Engineer: The target is an HPt (histidine-containing phosphotransfer) domain-containing protein from Pseudomonadota.

Target sequence: MSDPVLNLDKLNAWRQMDPEGGAGFIKKLITIYLSSAPAFQIRIEHAIQAADSDALVRAAHTFKSSASNIGAELLADICRQLEEYGDKNQLSEATELLVEMQNESQRVITALKELLEEC

Starting minibinder: DRKLRREAKKAKRILKKGKKKGKLSKDQEKHVDRLIKALDDSIKALKGEITKEDKKLIIFNIEASQKFINRHIAHL

Analyst: All structures and changes in binding here are computed, not measured.

Engineer: If I introduce D41L into the binder, does binding go down?

Analyst: Yes, predicted binding drops sharply. On helix 2, D41 rests against target H61 and S65, hydrogen-bonding to S65 and, through backbone, to H61. Leucine's side chain cannot hydrogen-bond, which may explain why the variant has no reliable placement.

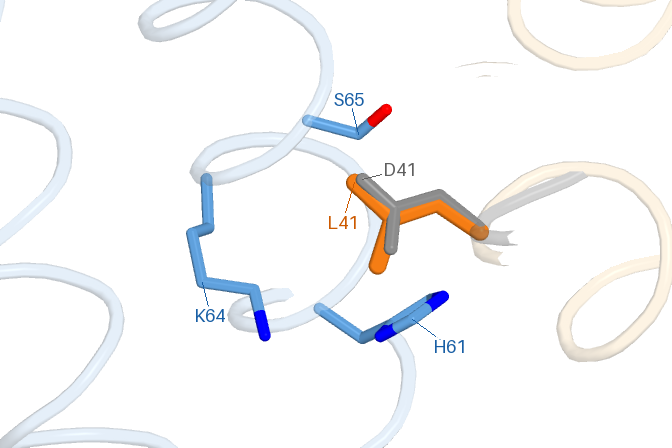
D41L is laid onto the earlier pose, with the old side chain gray, the new one orange, and target H61, K64 and S65 blue. The close-ups each come from a single predicted structure, whose polar contacts are dashed; some don't hold up in repeat predictions, and the text doesn't count them.

Engineer: How does D41N change affinity for the target?

Analyst: It probably lowers it greatly, and the modelled pose is again uncertain. Asparagine keeps aspartate's size and can hydrogen-bond, so the negative charge seems to matter near target H61 and S65.

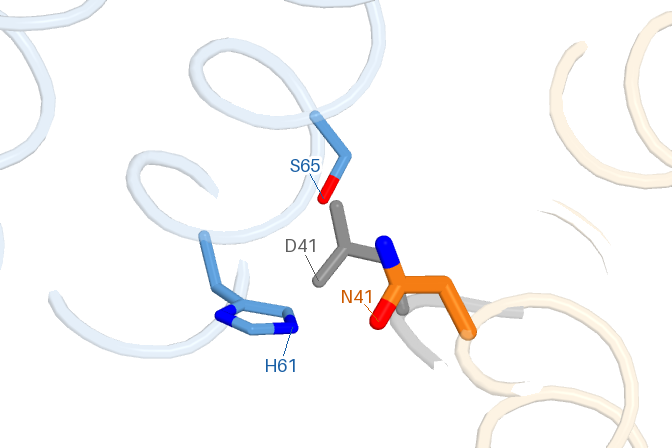
D41N is shown with target H61 and S65.

Engineer: Would K30Y outcompete the starting design?

Analyst: Yes, it is predicted to, and it becomes the current lead. K30 on helix 2 has no lasting target contact, whereas tyrosine lies against target K10, plausibly a better neighbor for it than another positive charge. Binder R34 also gains hydrogen bonds to the backbone of target K10 and N69.

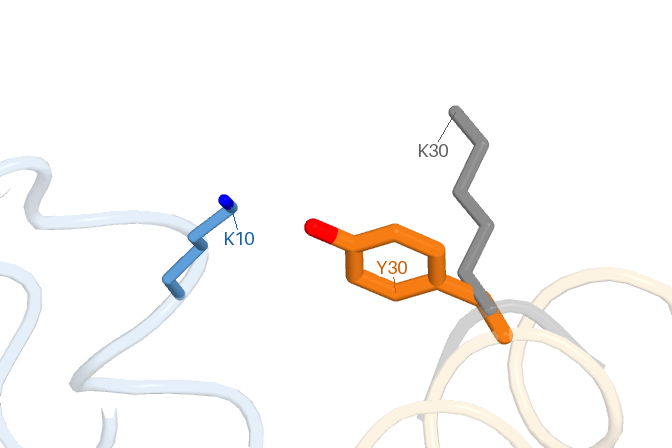
K30Y is shown with target K10.

Engineer: So if I introduce R34D, does binding go down?

Analyst: Yes, it is expected to fall steeply. Arginine's backbone bonds to target K10 and N69 disappear, and aspartate only grazes K10. Despite its complementary charge, it may be too short and polar to cover this patch.

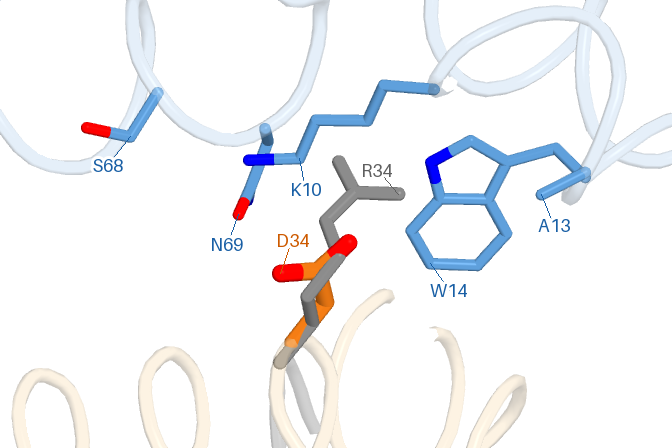
R34D is shown with target K10, W14 and N69.

Engineer: What does A64M do to affinity?

Analyst: It lowers predicted affinity severely. A64 on helix 3 nestles against target W14 and F25, and with methionine no dependable pose emerges. A long side chain may fit poorly against those rings.

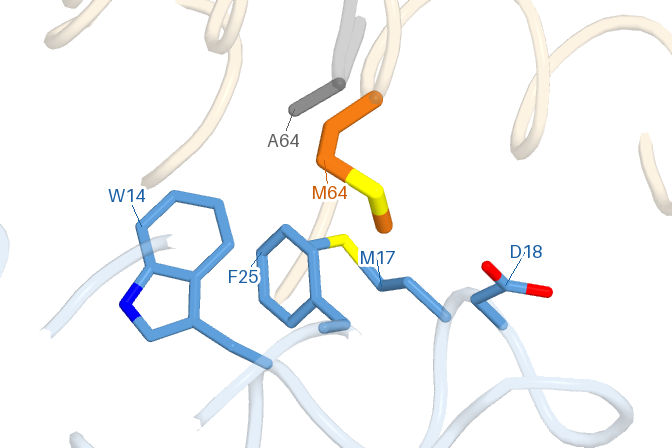
A64M is shown with target W14, M17 and F25.

Engineer: Would R34I outcompete the current lead?

Analyst: Yes, the prediction favors it, so I34 joins Y30. Isoleucine gives up arginine's hydrogen bonds but keeps touching target K10 and adds W14 and M17. Nearby, binder Y30 reaches target A13, and binder H31 trades contact with target W14 for a hydrogen bond to Q16. Covering the hydrophobic patch apparently outweighs the losses, which include helix 3's contact with target A39 and hydrogen bond to T62.

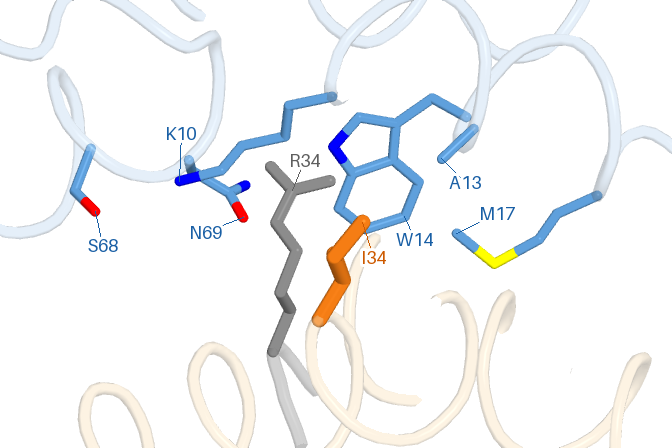
R34I is shown with target K10, W14, M17 and N69.

Engineer: If I introduce D54E, does binding go down?

Analyst: No, predicted binding goes up, and E54 is kept. This helix 3 position retains its salt bridge to target R43 and contact with T62, while adding contact with F40 and restoring the T62 hydrogen bond. The extra methylene likely provides the reach.

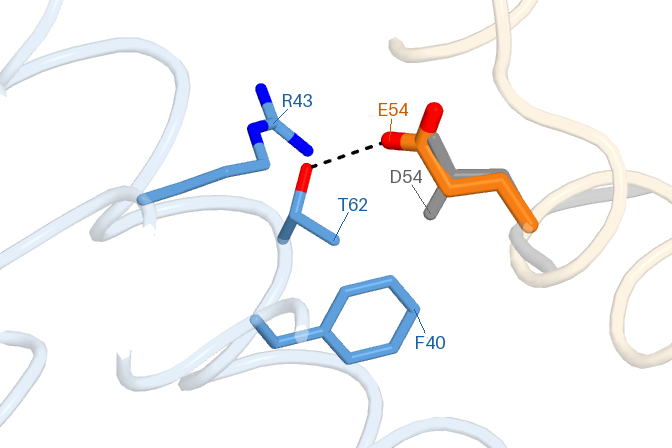
D54E is shown with target F40, R43 and T62.

Engineer: How does D41L change affinity in this newer design?

Analyst: Computed affinity again falls sharply, with no trustworthy pose. The accumulated mutations apparently cannot compensate for losing the aspartate and its hydrogen bond to target S65.

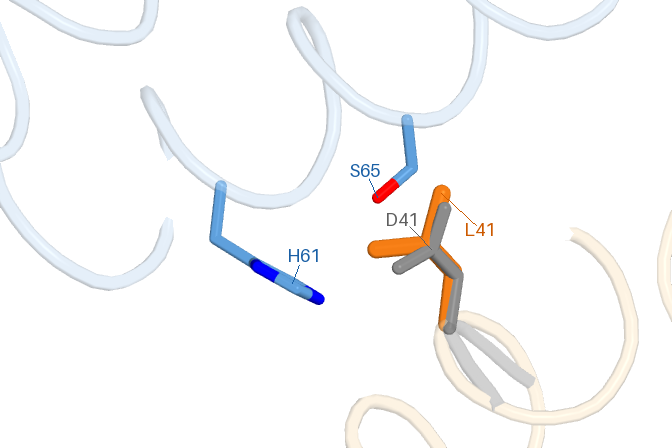
D41L is laid onto the earlier pose beside target H61 and S65.

Engineer: Would E53R beat the current lead for the target?

Analyst: Plausibly not; they are predicted to be evenly matched, so E53 stays. From helix 3, glutamate touches target S36 and F40. Arginine keeps those and adds A39 and a hydrogen bond to the S35 backbone, without evident benefit.

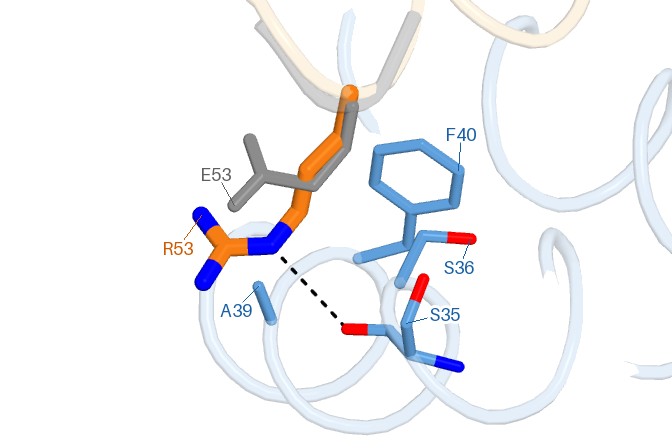
E53R is shown with target S35, S36, A39 and F40.

Engineer: So if I introduce A64K, does binding drop?

Analyst: Yes, modelled binding drops a long way, and the binder cannot be placed with confidence. Alanine sits against target F25, where a long, charged side chain is probably hard to accommodate.

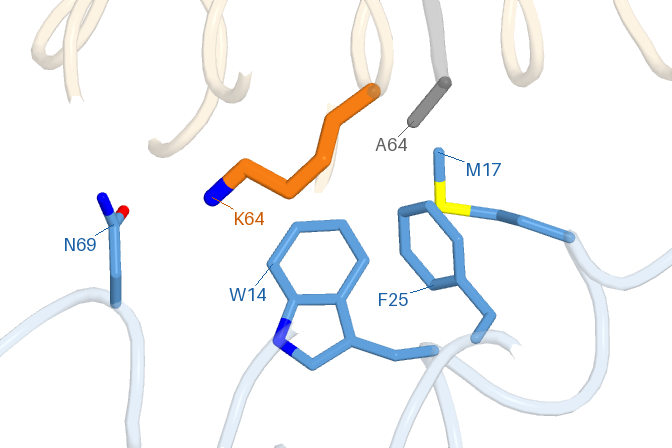
A64K is shown with target W14, M17, F25 and N69.

Engineer: How does L57I affect affinity?

Analyst: Predicted affinity is about unchanged, so L57 remains. This helix 3 leucine touches target I32 and S66, while isoleucine touches I32 and F40. The similarly hydrophobic side chains seem to make an even trade.

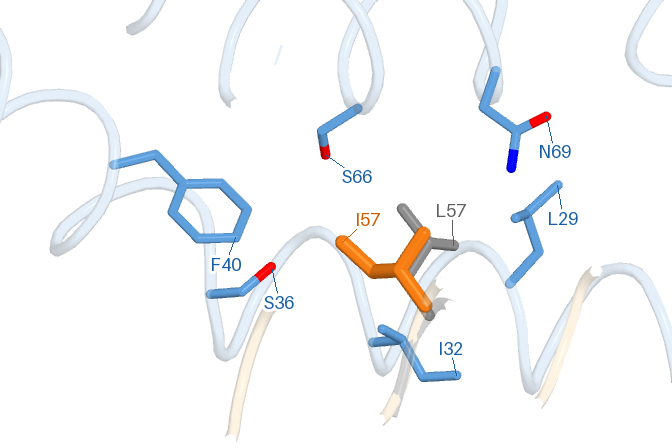
L57I is shown with target I32, F40 and S66.

Engineer: Would A45I outcompete the current lead?

Analyst: Yes, it is expected to, and it takes over. Alanine on helix 2 makes no consistent contact, but isoleucine reaches target H61 and T62, probably filling unused space. Binder D41 also regains its contact and backbone hydrogen bond with target H61, and binder E53 again touches target A39.

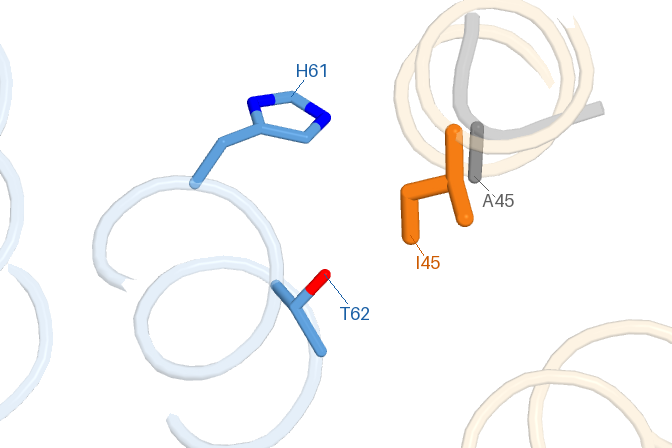
A45I is shown with target H61 and T62.

Engineer: If I introduce A64Y, does binding go down?

Analyst: Yes, predicted binding drops. Tyrosine keeps contact with target F25 and adds W14, but binder I34 loses target M17. The ring may disturb neighboring packing. Methionine and lysine cost their designs more, so size alone cannot explain this position.

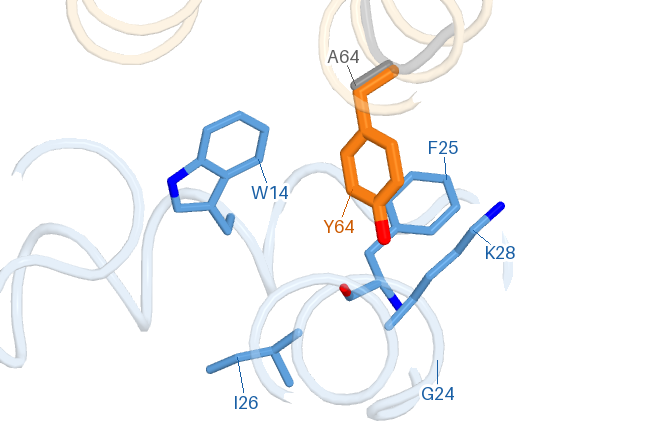
A64Y is shown with target W14, F25 and K28.

Engineer: How does E53R change affinity now that I45 is present?

Analyst: It leaves computed affinity about the same and is not kept. Either side chain lies against target S36, A39 and F40, suggesting charge matters little here. Binder I45 loses touch with target T62, at no clear cost.

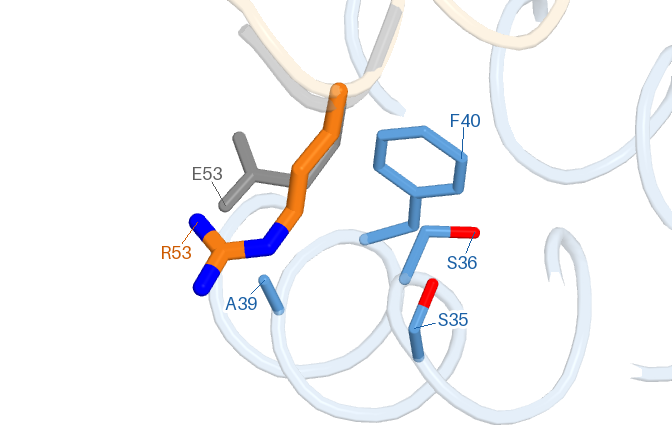
E53R is shown with target S35, S36, A39 and F40.

Engineer: Would D27N outcompete the current lead?

Analyst: Plausibly not; the predictions are level, and D27 stays. Aspartate on helix 2 just brushes target Q16, while asparagine hydrogen-bonds to it. That bond may merely replace one with water.

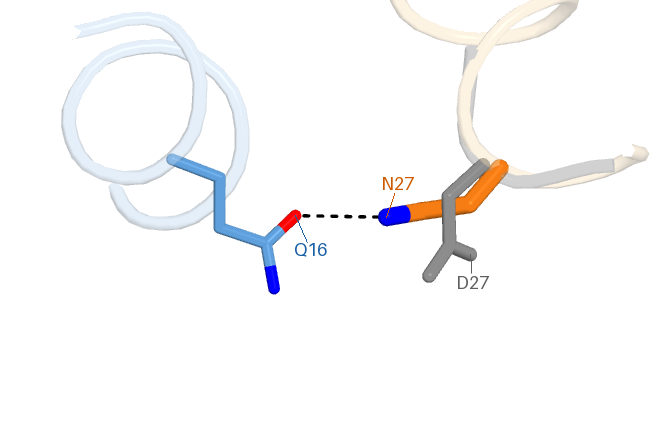
D27N is shown with target Q16.

Engineer: So if I introduce R5K, does binding go down?

Analyst: No, it is predicted to hold steady, and R5 remains. Neither residue at this helix 1 position engages the target consistently, and the positive charge is preserved.

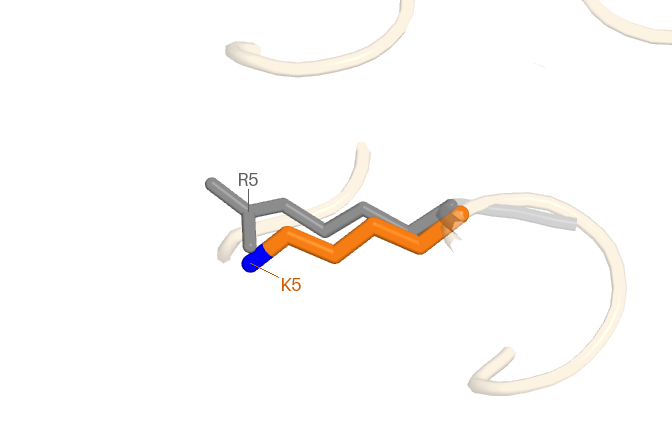
R5K is shown with no target residue close enough to draw.

Engineer: How does E54L change affinity?

Analyst: It lowers expected affinity. Leucine still touches target F40 and T62 but loses the R43 salt bridge and T62 hydrogen bond. Binder D41 also loses target H61, and binder K44 its salt bridge to target E83. New contacts with target I32 and F25 elsewhere apparently cannot replace those polar links.

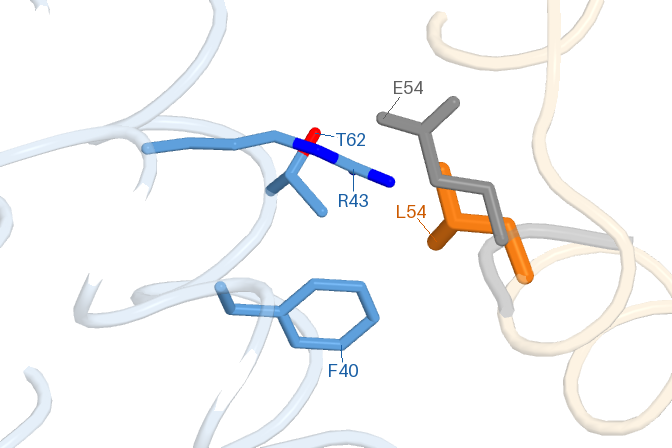
E54L is shown with target F40, R43 and T62.

Engineer: Would N61L win against the current lead?

Analyst: Plausibly not; they look evenly matched as modelled, so N61 stays. On helix 3, leucine exchanges a hydrogen bond to target N69 for packing against W14 and N69. Neighbors gain contacts with target I32 and F25, but binder E63 loses its salt bridge to target K28. These changes may cancel.

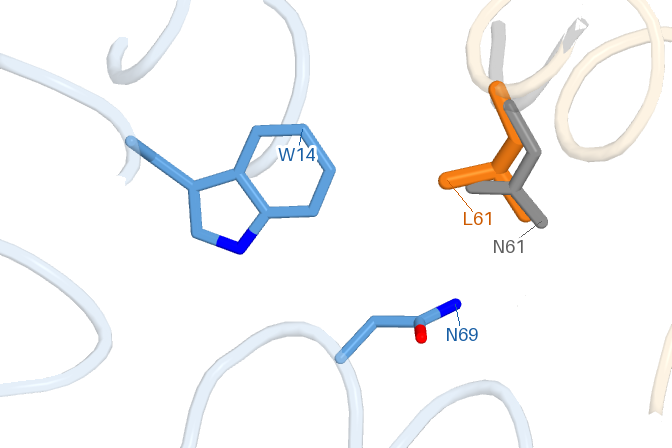
N61L is shown with target W14 and N69.

Engineer: If I introduce D41Y, does binding go down?

Analyst: Yes, predicted binding falls heavily. Tyrosine lies against target H61, T62 and S65, but the hydrogen bonds to H61 and S65 vanish. Added surface seems no substitute for the carboxylate.

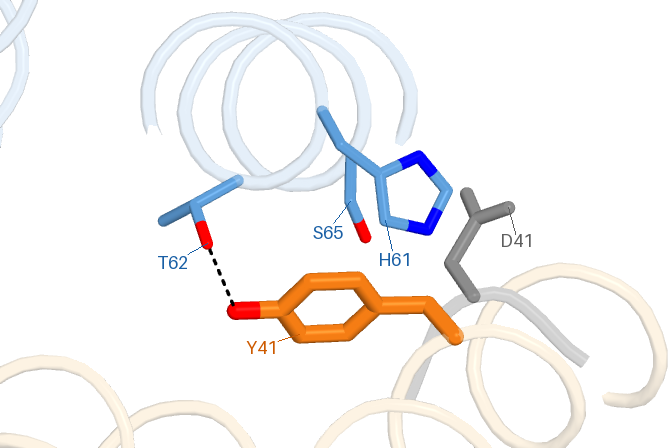
D41Y is shown with target H61, T62 and S65.

Engineer: Which design comes out best overall?

Analyst: The one carrying K30Y, R34I, A45I and D54E. It has a confidently modelled interface and is predicted to bind far better than the start.

Its sequence: DRKLRREAKKAKRILKKGKKKGKLSKDQEYHVDILIKALDDSIKILKGEITKEEKKLIIFNIEASQKFINRHIAHL

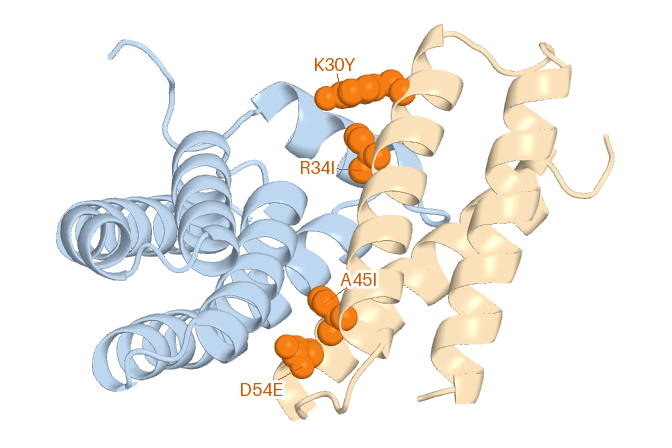
The final complex shows the target in pale blue, the binder in pale orange, and side chains that differ from the start as orange spheres.

Engineer: What does this target want from a binder?

Analyst: The predictions favor hydrophobic packing alongside precisely placed acids on helices 2 and 3. They favor aspartate at binder position 41, facing target H61 and S65, and glutamate at 54, reaching target R43 and T62. Isoleucine suits binder position 34, against target W14 and M17, and position 45, against target H61 and T62. Tyrosine suits position 30, ending up beside target A13, and alanine suits position 64, against target F25. Binder L35, F60 and F68 also cover hydrophobic surface, though no mutation tests them.

The predictions argue against leucine, asparagine or tyrosine at binder position 41, aspartate at 34, leucine at 54, and methionine, lysine or tyrosine at 64. The mutations at 5, 27, 53, 57 and 61 make little computed difference, so a new contact alone is no reason to expect tighter binding.